User: The target is an N-acetyltransferase domain-containing protein from Paenibacillaceae, possibly just one domain of it: MQFEVMRCSAFMYMQRYMEFILDNYSELNMPYPFNVSLSYLASPILLNGEVFLALDDENEVIGAISYIYGTADQNYSNREVVQFQIAYLSKPHRASSVLLLMLQLISQYLVYIEDLIEELRFWSKPDRNLERIVNKRMDCAINHHESIYGSLHEYRIPFVKFQQYTSQFQQEQYY

The starting design is a 76-residue minibinder: MIDLEEIDAFLEELQAVLDELDDAEQRDAPPDAAPLFDLDETGRPVSIPVKNTARFRRILRIIARAARRYARRQRR

A model of the two together, with the target as the first chain:
């Protein structure tokens, strides 16, 4: 199977990103009400973050990973921290190499830019399987937070551990 | 599943921001708007400052178009 991964820079691809996340919204298992979840997921295009899309050979979006630079509590001044908003693949592609290739591309891109990235973060509902998987692969810190949306976990992954994970596999040179 | 009433409420919020951006442009003044999708004190995923730029307005319209498209498809 052939697919292409691209960084979104054109408004047309921003439109396709938003359509993709809405079409798959029920599978995203977001911890927030719809309006908060949609703002969270749209933040990469509103805050000059990044959106990466995977497209199949029929030019259909099959996956999306997006993030922002910095965190809200620091008014986005801490650009060495990258907060991931979504990493989602359509069901047929979850057992494929698509996710790994997207993460490899992102890892190389984050080395390429000037911001000297140090840490990746994301928020989720409590999930023991996710916790075990991320810790096994990347050695992360997990912070617990009680909110009006219920219990939330914040994962903090040193960028060097993310690089080590993506680099242990064969990869193309993207950047 | 996304409730159609939640989509409509979201679209009203976006339109209110777009209307304020139009009003601020007519006044030749900065917009008087709180950050989009404002945060509460106990759970803060994002806070999006409103910007009076062509790019920001276009992205808001892109988001609104996607939400309207989803709502139309749900009504079928």
């Amino acid at each position: 199977m052939q697919f292409e991964v691209m960084r979104c820079s054109a408004f047309m691809y921003m439109q396709r990103y938003m359509e993709f996340i809405l079409d798959n919204y029920s599978e995203l298992n977001m911890p927030y009400p719809f309006n908060v979840s949609l703002s969270y997921l749209a933040s990469p295009i509103l805050l000059n973050g990044e959106v990466f899309l995977a497209l199949d050979d029929e030019n259909e979006v099959i996956g999306a990973i997006s993030y922002i630079y910095g965190t809200a509590d620091q008014n986005y001044s801490n650009r060495e921290v990258v907060q991931f908003q979504i990493a989602y693949l359509s069901k047929p592609h979850r057992a494929s190499s698509v996710l790994l290739l997207m993460l490899q591309l992102i890892s190389q891109y984050l080395v390429y830019i000037e911001d000297l990235i140090e840490e990746l973060r994301f928020w989720s509902k409590p999930d023991r399987n996710l916790e075990r998987i991320v810790n096994k692969r990347m050695d992360c810190a997990i912070n617990h937070h009680e909110s009006i949306y219920g219990s939330l976990h914040e994962y903090r992954i040193p960028f060097v551990k993310f690089q080590q994970y993506t680099s242990q596999f064969q990869q193309e040179q993207y950047y | 599943m996304i409730d159609l009433e939640e989509i409509d409420a979201f679209l009203e919020e976006l339109q209110a921001v777009l209307d304020e951006l139009d009003d601020a442009e007519q006044r030749d003044a900065p917009p008087d708007a709180a950050p989009l999708f404002d945060l509460d004190e106990t759970g803060r995923p994002v806070s999006i400052p409103v910007k009076n730029t062509a790019r920001f307005r276009r992205i808001l319209r892109i988001i609104a178009r996607a939400a309207r498209r989803y709502a139309r498809r749900q009504r079928r």

Where do they meet?

Model: All structures and binding effects here are inferred by computation, not observed. The binder's second helix lies along a largely hydrophobic target surface that includes Phe11, Met14, Met18, Leu22, Ala42, Ile45 and Leu46, with acidic Glu19 and Asp23 at one end. Its first helix covers the target's Phe34, while its short strands and loops reach the target's Tyr32, Val36, Tyr40 and Tyr76.

User: Taking that as the working design, does a mutant with threonine in place of Ile63 and lysine in place of Arg73 disrupt association?

Model: No, predicted association is about the same, so the working design stays. Ile63, in the second helix, touches the target's Met18, Ala42 and Leu46; the smaller threonine meets the target's Leu38 instead. Lysine keeps the salt bridge to the target's Asp23, suggesting either positive side chain serves.

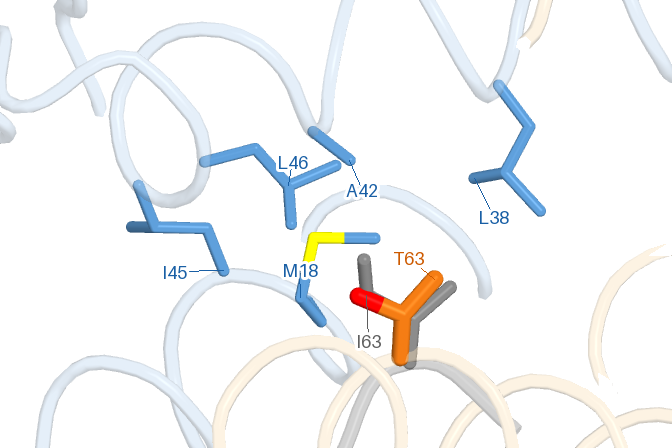
Threonine in place of Ile63 near the target's Met18, Leu38, Ala42 and Leu46, with the old side chain gray, the new orange and target residues blue. Here and below, any dashes link polar atoms that lie close in one sampled model; the text counts only contacts that most of the models share.

User: Which way does binding move with valine in place of Leu39, glutamate in place of Arg55 and alanine in place of Ile63?

Model: Sharply downward, by prediction. Strand position 39 still only grazes the target's Ala72, and Glu55 stays against its Phe11. Alanine trades Ile63's contacts for the target's Leu38, and the binder shifts. Threonine makes that same trade harmlessly, so the charge reversal at 55 may matter, though no change is isolated.

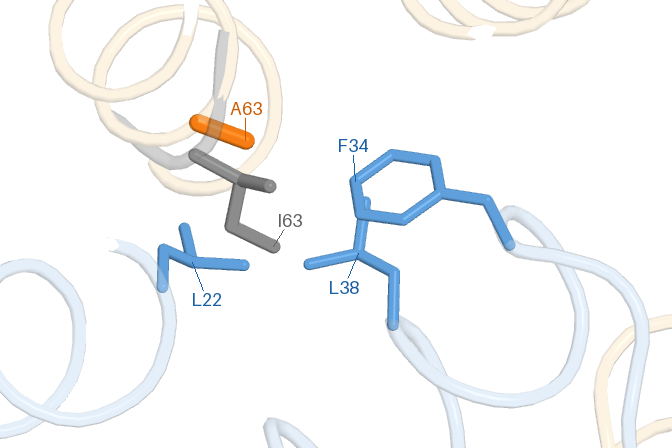
Alanine in place of Ile63 near the target's Leu22, Phe34 and Leu38, with the old binder overlaid on the new pose.

User: Should I expect methionine in place of Glu6 and phenylalanine in place of Ile7 to boost binding?

Model: No, expect a decline. Both first-helix positions still touch the target's Phe34, but the binder moves and its second strand leaves the target's Tyr40. The extra hydrophobic bulk finds no new partner.

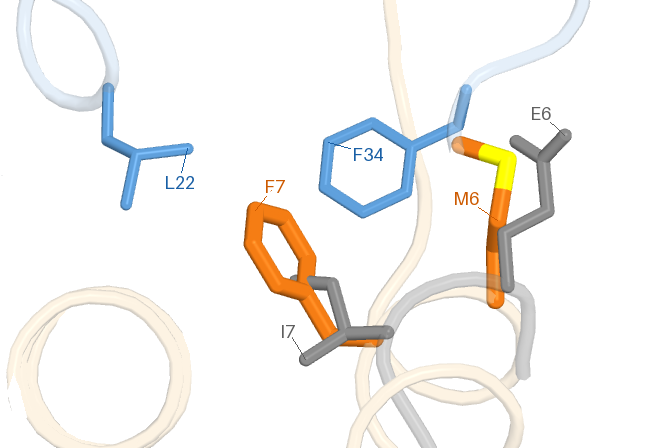
Phenylalanine in place of Ile7 and methionine in place of Glu6, near the target's Leu22 and Phe34.

User: Do phenylalanine in place of Ile59, lysine in place of Ala66 and methionine in place of Ala67 disrupt association?

Model: Yes, the predicted disruption is large. Ile59 nestles among the target's Phe11, Met14, Ile45 and Leu46, whereas phenylalanine lands on its Met18, Leu38 and Ala42. Lys66 leaves the target's Met18 and forms a salt bridge with its Asp23, and Met67 reaches its Phe34. Enlarging these side chains together probably pushes the helix out of its seat.

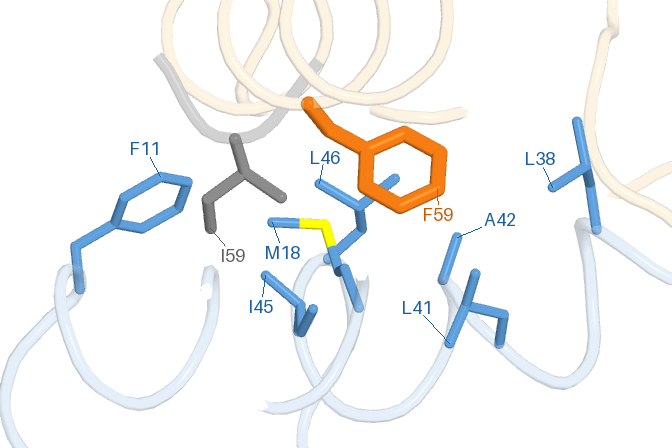
Phenylalanine in place of Ile59, with the target's Phe11, Met18, Leu38, Ala42, Ile45 and Leu46.

User: What is the direction for phenylalanine in place of Ile2, histidine in place of Arg55 and isoleucine in place of Tyr70?

Model: Modelled binding deteriorates greatly. Each position keeps its target partners: Tyr25 and Phe34 for 2, Phe11 for 55, Leu22 for 70. The binder nonetheless shifts, for reasons these contacts don't reveal. Losing Arg55 again accompanies a steep fall, which is suggestive but not proof.

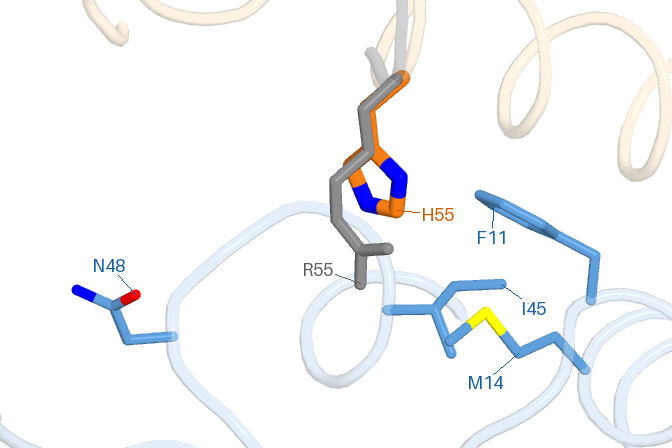
Histidine in place of Arg55, near the target's Phe11, Met14, Ile45 and Asn48.

User: Is a boost likely from leucine in place of Pro45 and threonine in place of Phe56?

Model: No, expect little change. Pro45, in the second strand, touches the target's Tyr32, Val36 and Tyr40 and makes a backbone hydrogen bond to its Gln83; leucine keeps only Val36. Threonine gives up Phe56's contact with the target's Leu46, but the binder resettles with its own Leu60 there, perhaps compensating.

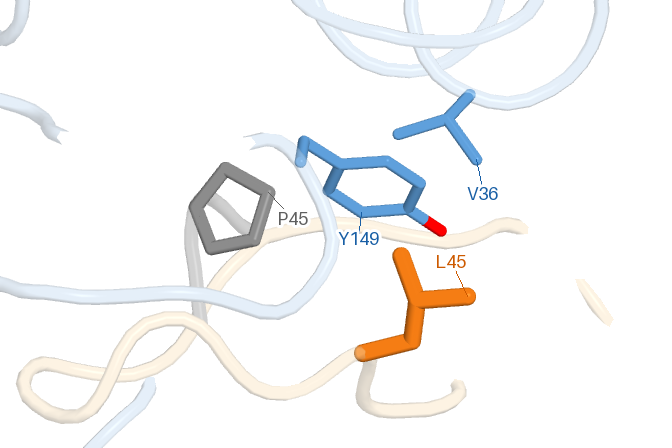
Leucine in place of Pro45 near the target's Val36 and Tyr149, with the old binder overlaid on the new pose.

User: Is association disrupted by serine in place of Pro45, glutamate in place of Leu60 and lysine in place of Arg65?

Model: Yes, it is predicted to weaken. Lys65 preserves the contact with the target's Gln15, but neither Ser45 nor Glu60 has a lasting partner. Serine may offer too little nonpolar surface where proline or leucine fits, and glutamate puts a charge where Leu60 brushed the target's hydrophobic Leu46.

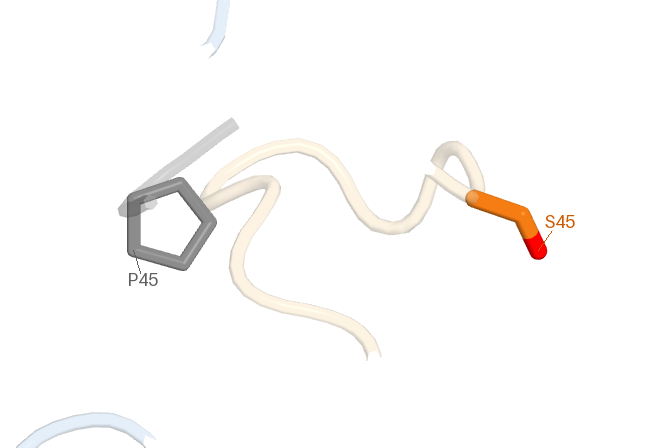
Serine in place of Pro45, with the old binder overlaid on the new pose and no target residue close enough to draw.

User: Which way does the mutant with alanine in place of Phe10 and methionine in place of Leu39 go?

Model: Neither way, by prediction. In the first helix, alanine keeps the target's Phe34 and Asn35 but no longer reaches its Leu38. The longer Met39 extends to the target's Ala72 and Asp73. Either the ring is dispensable or gains elsewhere offset its loss.

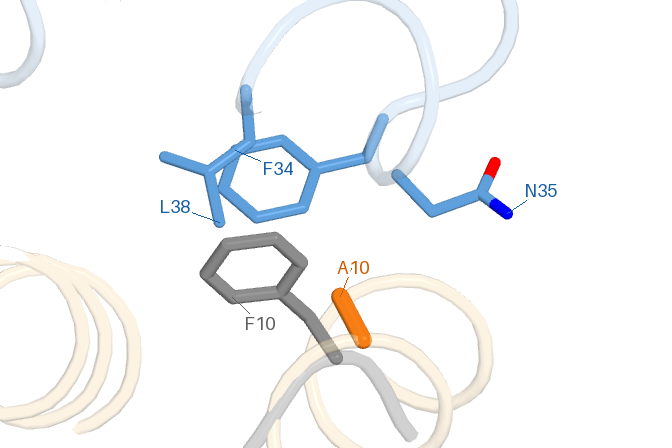
Alanine in place of Phe10, near the target's Phe34, Asn35 and Leu38.

User: Should phenylalanine in place of Arg44 and asparagine in place of Arg58 boost binding?

Model: No, expect about the same. Strand residue Arg44 skims the target's Ala72 and Asp73, while phenylalanine rests against its Tyr32 and Val36. Asn58 still meets the target's Phe11, though the binder's Ile59 loses it. The new aromatic contact brings no net benefit.

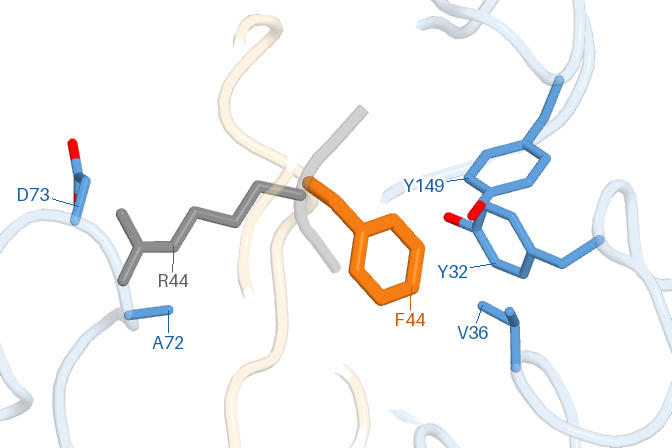
Phenylalanine in place of Arg44, with the target's Tyr32, Val36, Ala72, Asp73 and Tyr149.

User: Do leucine in place of Arg58 and leucine in place of Ile62 disrupt association?

Model: No, predicted association is promoted, and this mutant becomes the working design. The target partners are unchanged: Phe11 for 58, and Phe11, Met14 and Gln15 for 62. The binder's Ile63 also gains the target's Ile45. Leucine favors helices and offers a nonpolar surface to the Phe11 ring, which may explain the gain, but neither change can be credited alone.

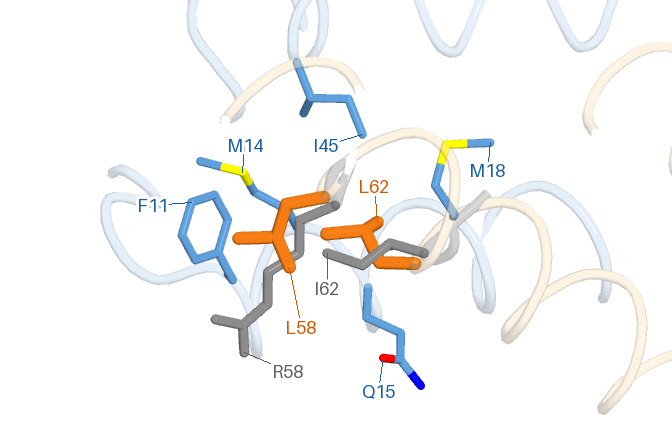
Leucine in place of both Ile62 and Arg58, near the target's Phe11, Met14, Gln15, Met18 and Ile45.

User: From that design, which way does binding go with alanine in place of Glu41 and methionine in place of Leu62?

Model: Downward, in the prediction. Alanine loses loop residue Glu41's faint contacts with the target's Asp73, Trp123 and His145. Methionine keeps leucine's partners and adds the target's Met18, but its neighbors suffer: Ile59 loses the target's Phe11, and Ile63 its Ile45. The longer chain may unsettle the helix's fit.

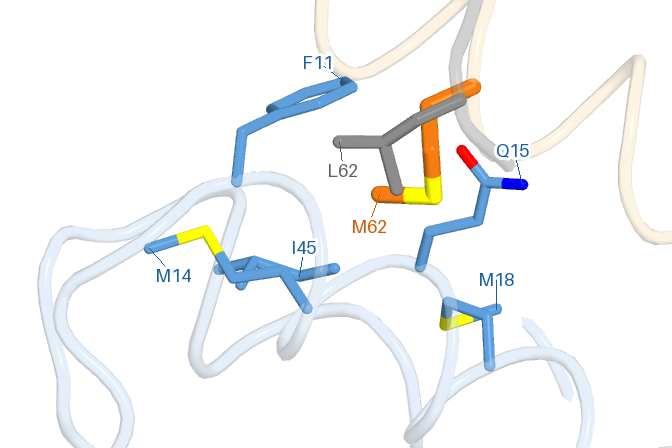
Methionine in place of Leu62, near the target's Phe11, Met14, Gln15, Met18 and Ile45.

User: Should I expect a boost from asparagine in place of Arg44 and tryptophan in place of Leu62?

Model: No, a decline is predicted. Asparagine, unlike the now unengaged arginine, hydrogen-bonds to the backbone of the target's Ile148, and tryptophan adds the target's Ile45. However, the binder's Arg55 loses hydrogen bonds to the target's Asn48 and Ile45 backbone, and its Arg65 loses the bond to Gln15. The big ring plausibly crowds this patch.

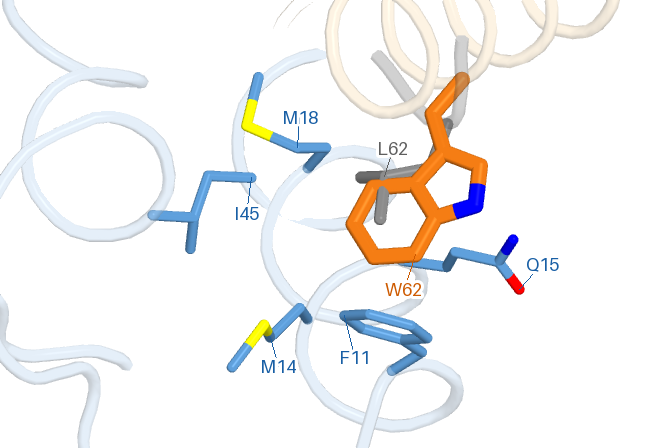
Tryptophan in place of Leu62, near the target's Phe11, Met14, Gln15, Met18 and Ile45.

User: Do aspartate in place of Glu6, isoleucine in place of Leu39 and histidine in place of Ile59 disrupt association?

Model: No, modelled association improves, making this the working design. Asp6 stays against the target's Phe34. Position 39, which already lies against the target's Tyr32, Val36 and Tyr40 with leucine, keeps them with isoleucine, a good strand former. Histidine swaps Ile59's hydrophobic contacts for the target's Met14 and a hydrogen bond to its Ile45 backbone, while Arg55 loses its bonds there and to Asn48. The new bond may help, though its effect isn't isolated.

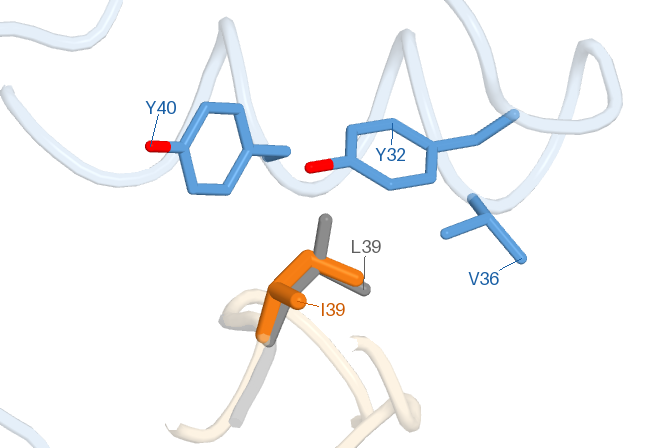
Isoleucine in place of Leu39, with the target's Tyr32, Val36 and Tyr40.

User: What direction follows from proline in place of Thr42, methionine in place of Leu62 and phenylalanine in place of Tyr70?

Model: Predicted binding deteriorates. Proline loses Thr42's light touch on the target's Ser147, methionine keeps leucine's partners, and Phe70 adds the target's Phe34 to Leu22. The binder shifts, and its Asp38 loses a hydrogen bond to the target's Tyr76. Proline may restrict the loop between the strands, though methionine is also a suspect.

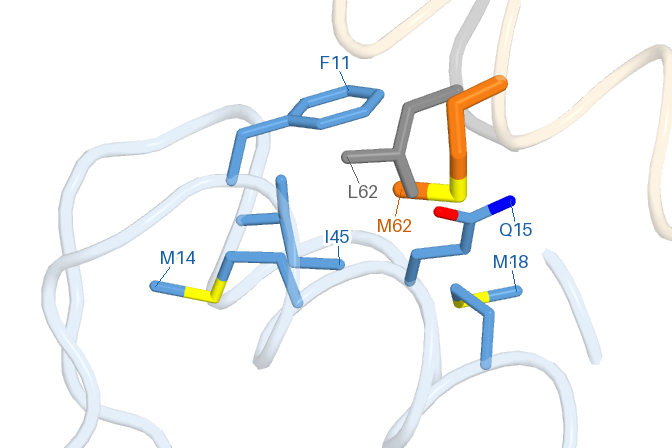
Methionine in place of Leu62, beside the target's Phe11, Met14, Gln15, Met18 and Ile45.

User: Would leucine in place of Pro35 and proline in place of Thr42 boost binding?

Model: No, expect a decline. Both loop positions hardly engage: Leu35 grazes the target's Leu46, and Pro42 its His145. The binder's Asp38 again loses the target's Tyr76, and its Ile39 loses Tyr32 and Tyr40. Altered loop geometry may be displacing the first strand.

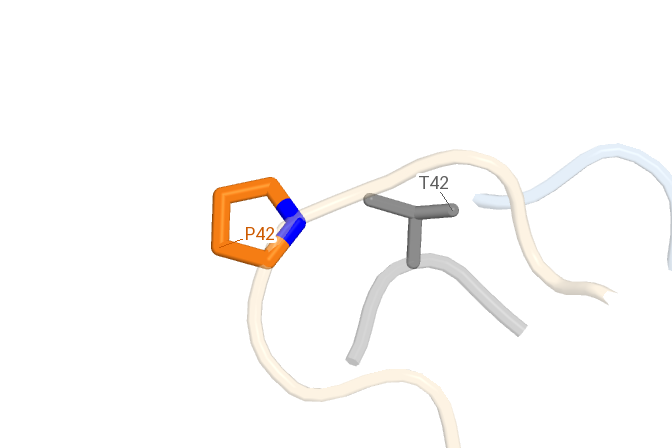
Proline in place of Thr42, with the old binder overlaid on the new pose and no target residue near enough to draw.

User: Which design is best overall, and what does this target want?

Model: The best predicted binder carries Asp6, Ile39, Leu58, His59 and Leu62 forward, and its interface is modelled with confidence: MIDLEDIDAFLEELQAVLDELDDAEQRDAPPDAAPLFDIDETGRPVSIPVKNTARFRLHLRLIARAARRYARRQRR

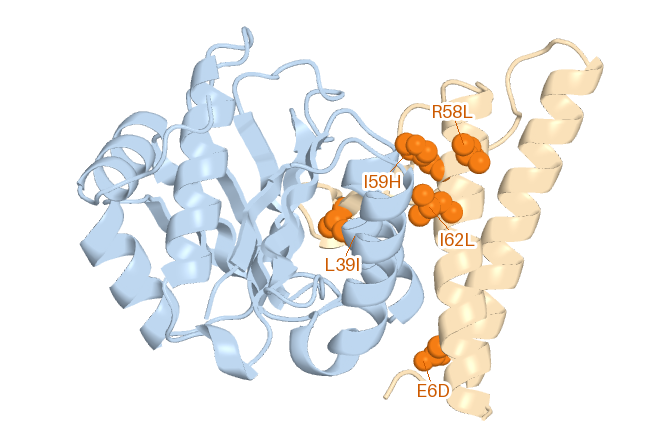
The final complex, with the target pale blue, the binder pale orange and side chains that differ from the start as orange spheres.

The predictions favor a second helix with medium-sized nonpolar side chains, Leu58, Leu62 and Ile63, over the target's Phe11, Met14, Met18 and Leu46. Alongside them, His59 offers a hydrogen bond to the target's Ile45 backbone, and positive residues at 69 and 73 pair with its Glu19 and Asp23. The binder's Ile2, Ile7 and Phe10 cover the target's Phe34. In the first strand, hydrophobic Ile39 meets the target's Tyr32, Val36 and Tyr40, and Asp38 hydrogen-bonds to its Tyr76.

The predictions disfavor mutants with methionine or tryptophan at 62, phenylalanine at 7 or 59, proline at 42, polar residues at 45 and 60, or a replacement for Arg55. Each of these comes with other changes, so they are cautions rather than rules. Added bulk and new contacts often fail to pay when the surrounding fit is disturbed.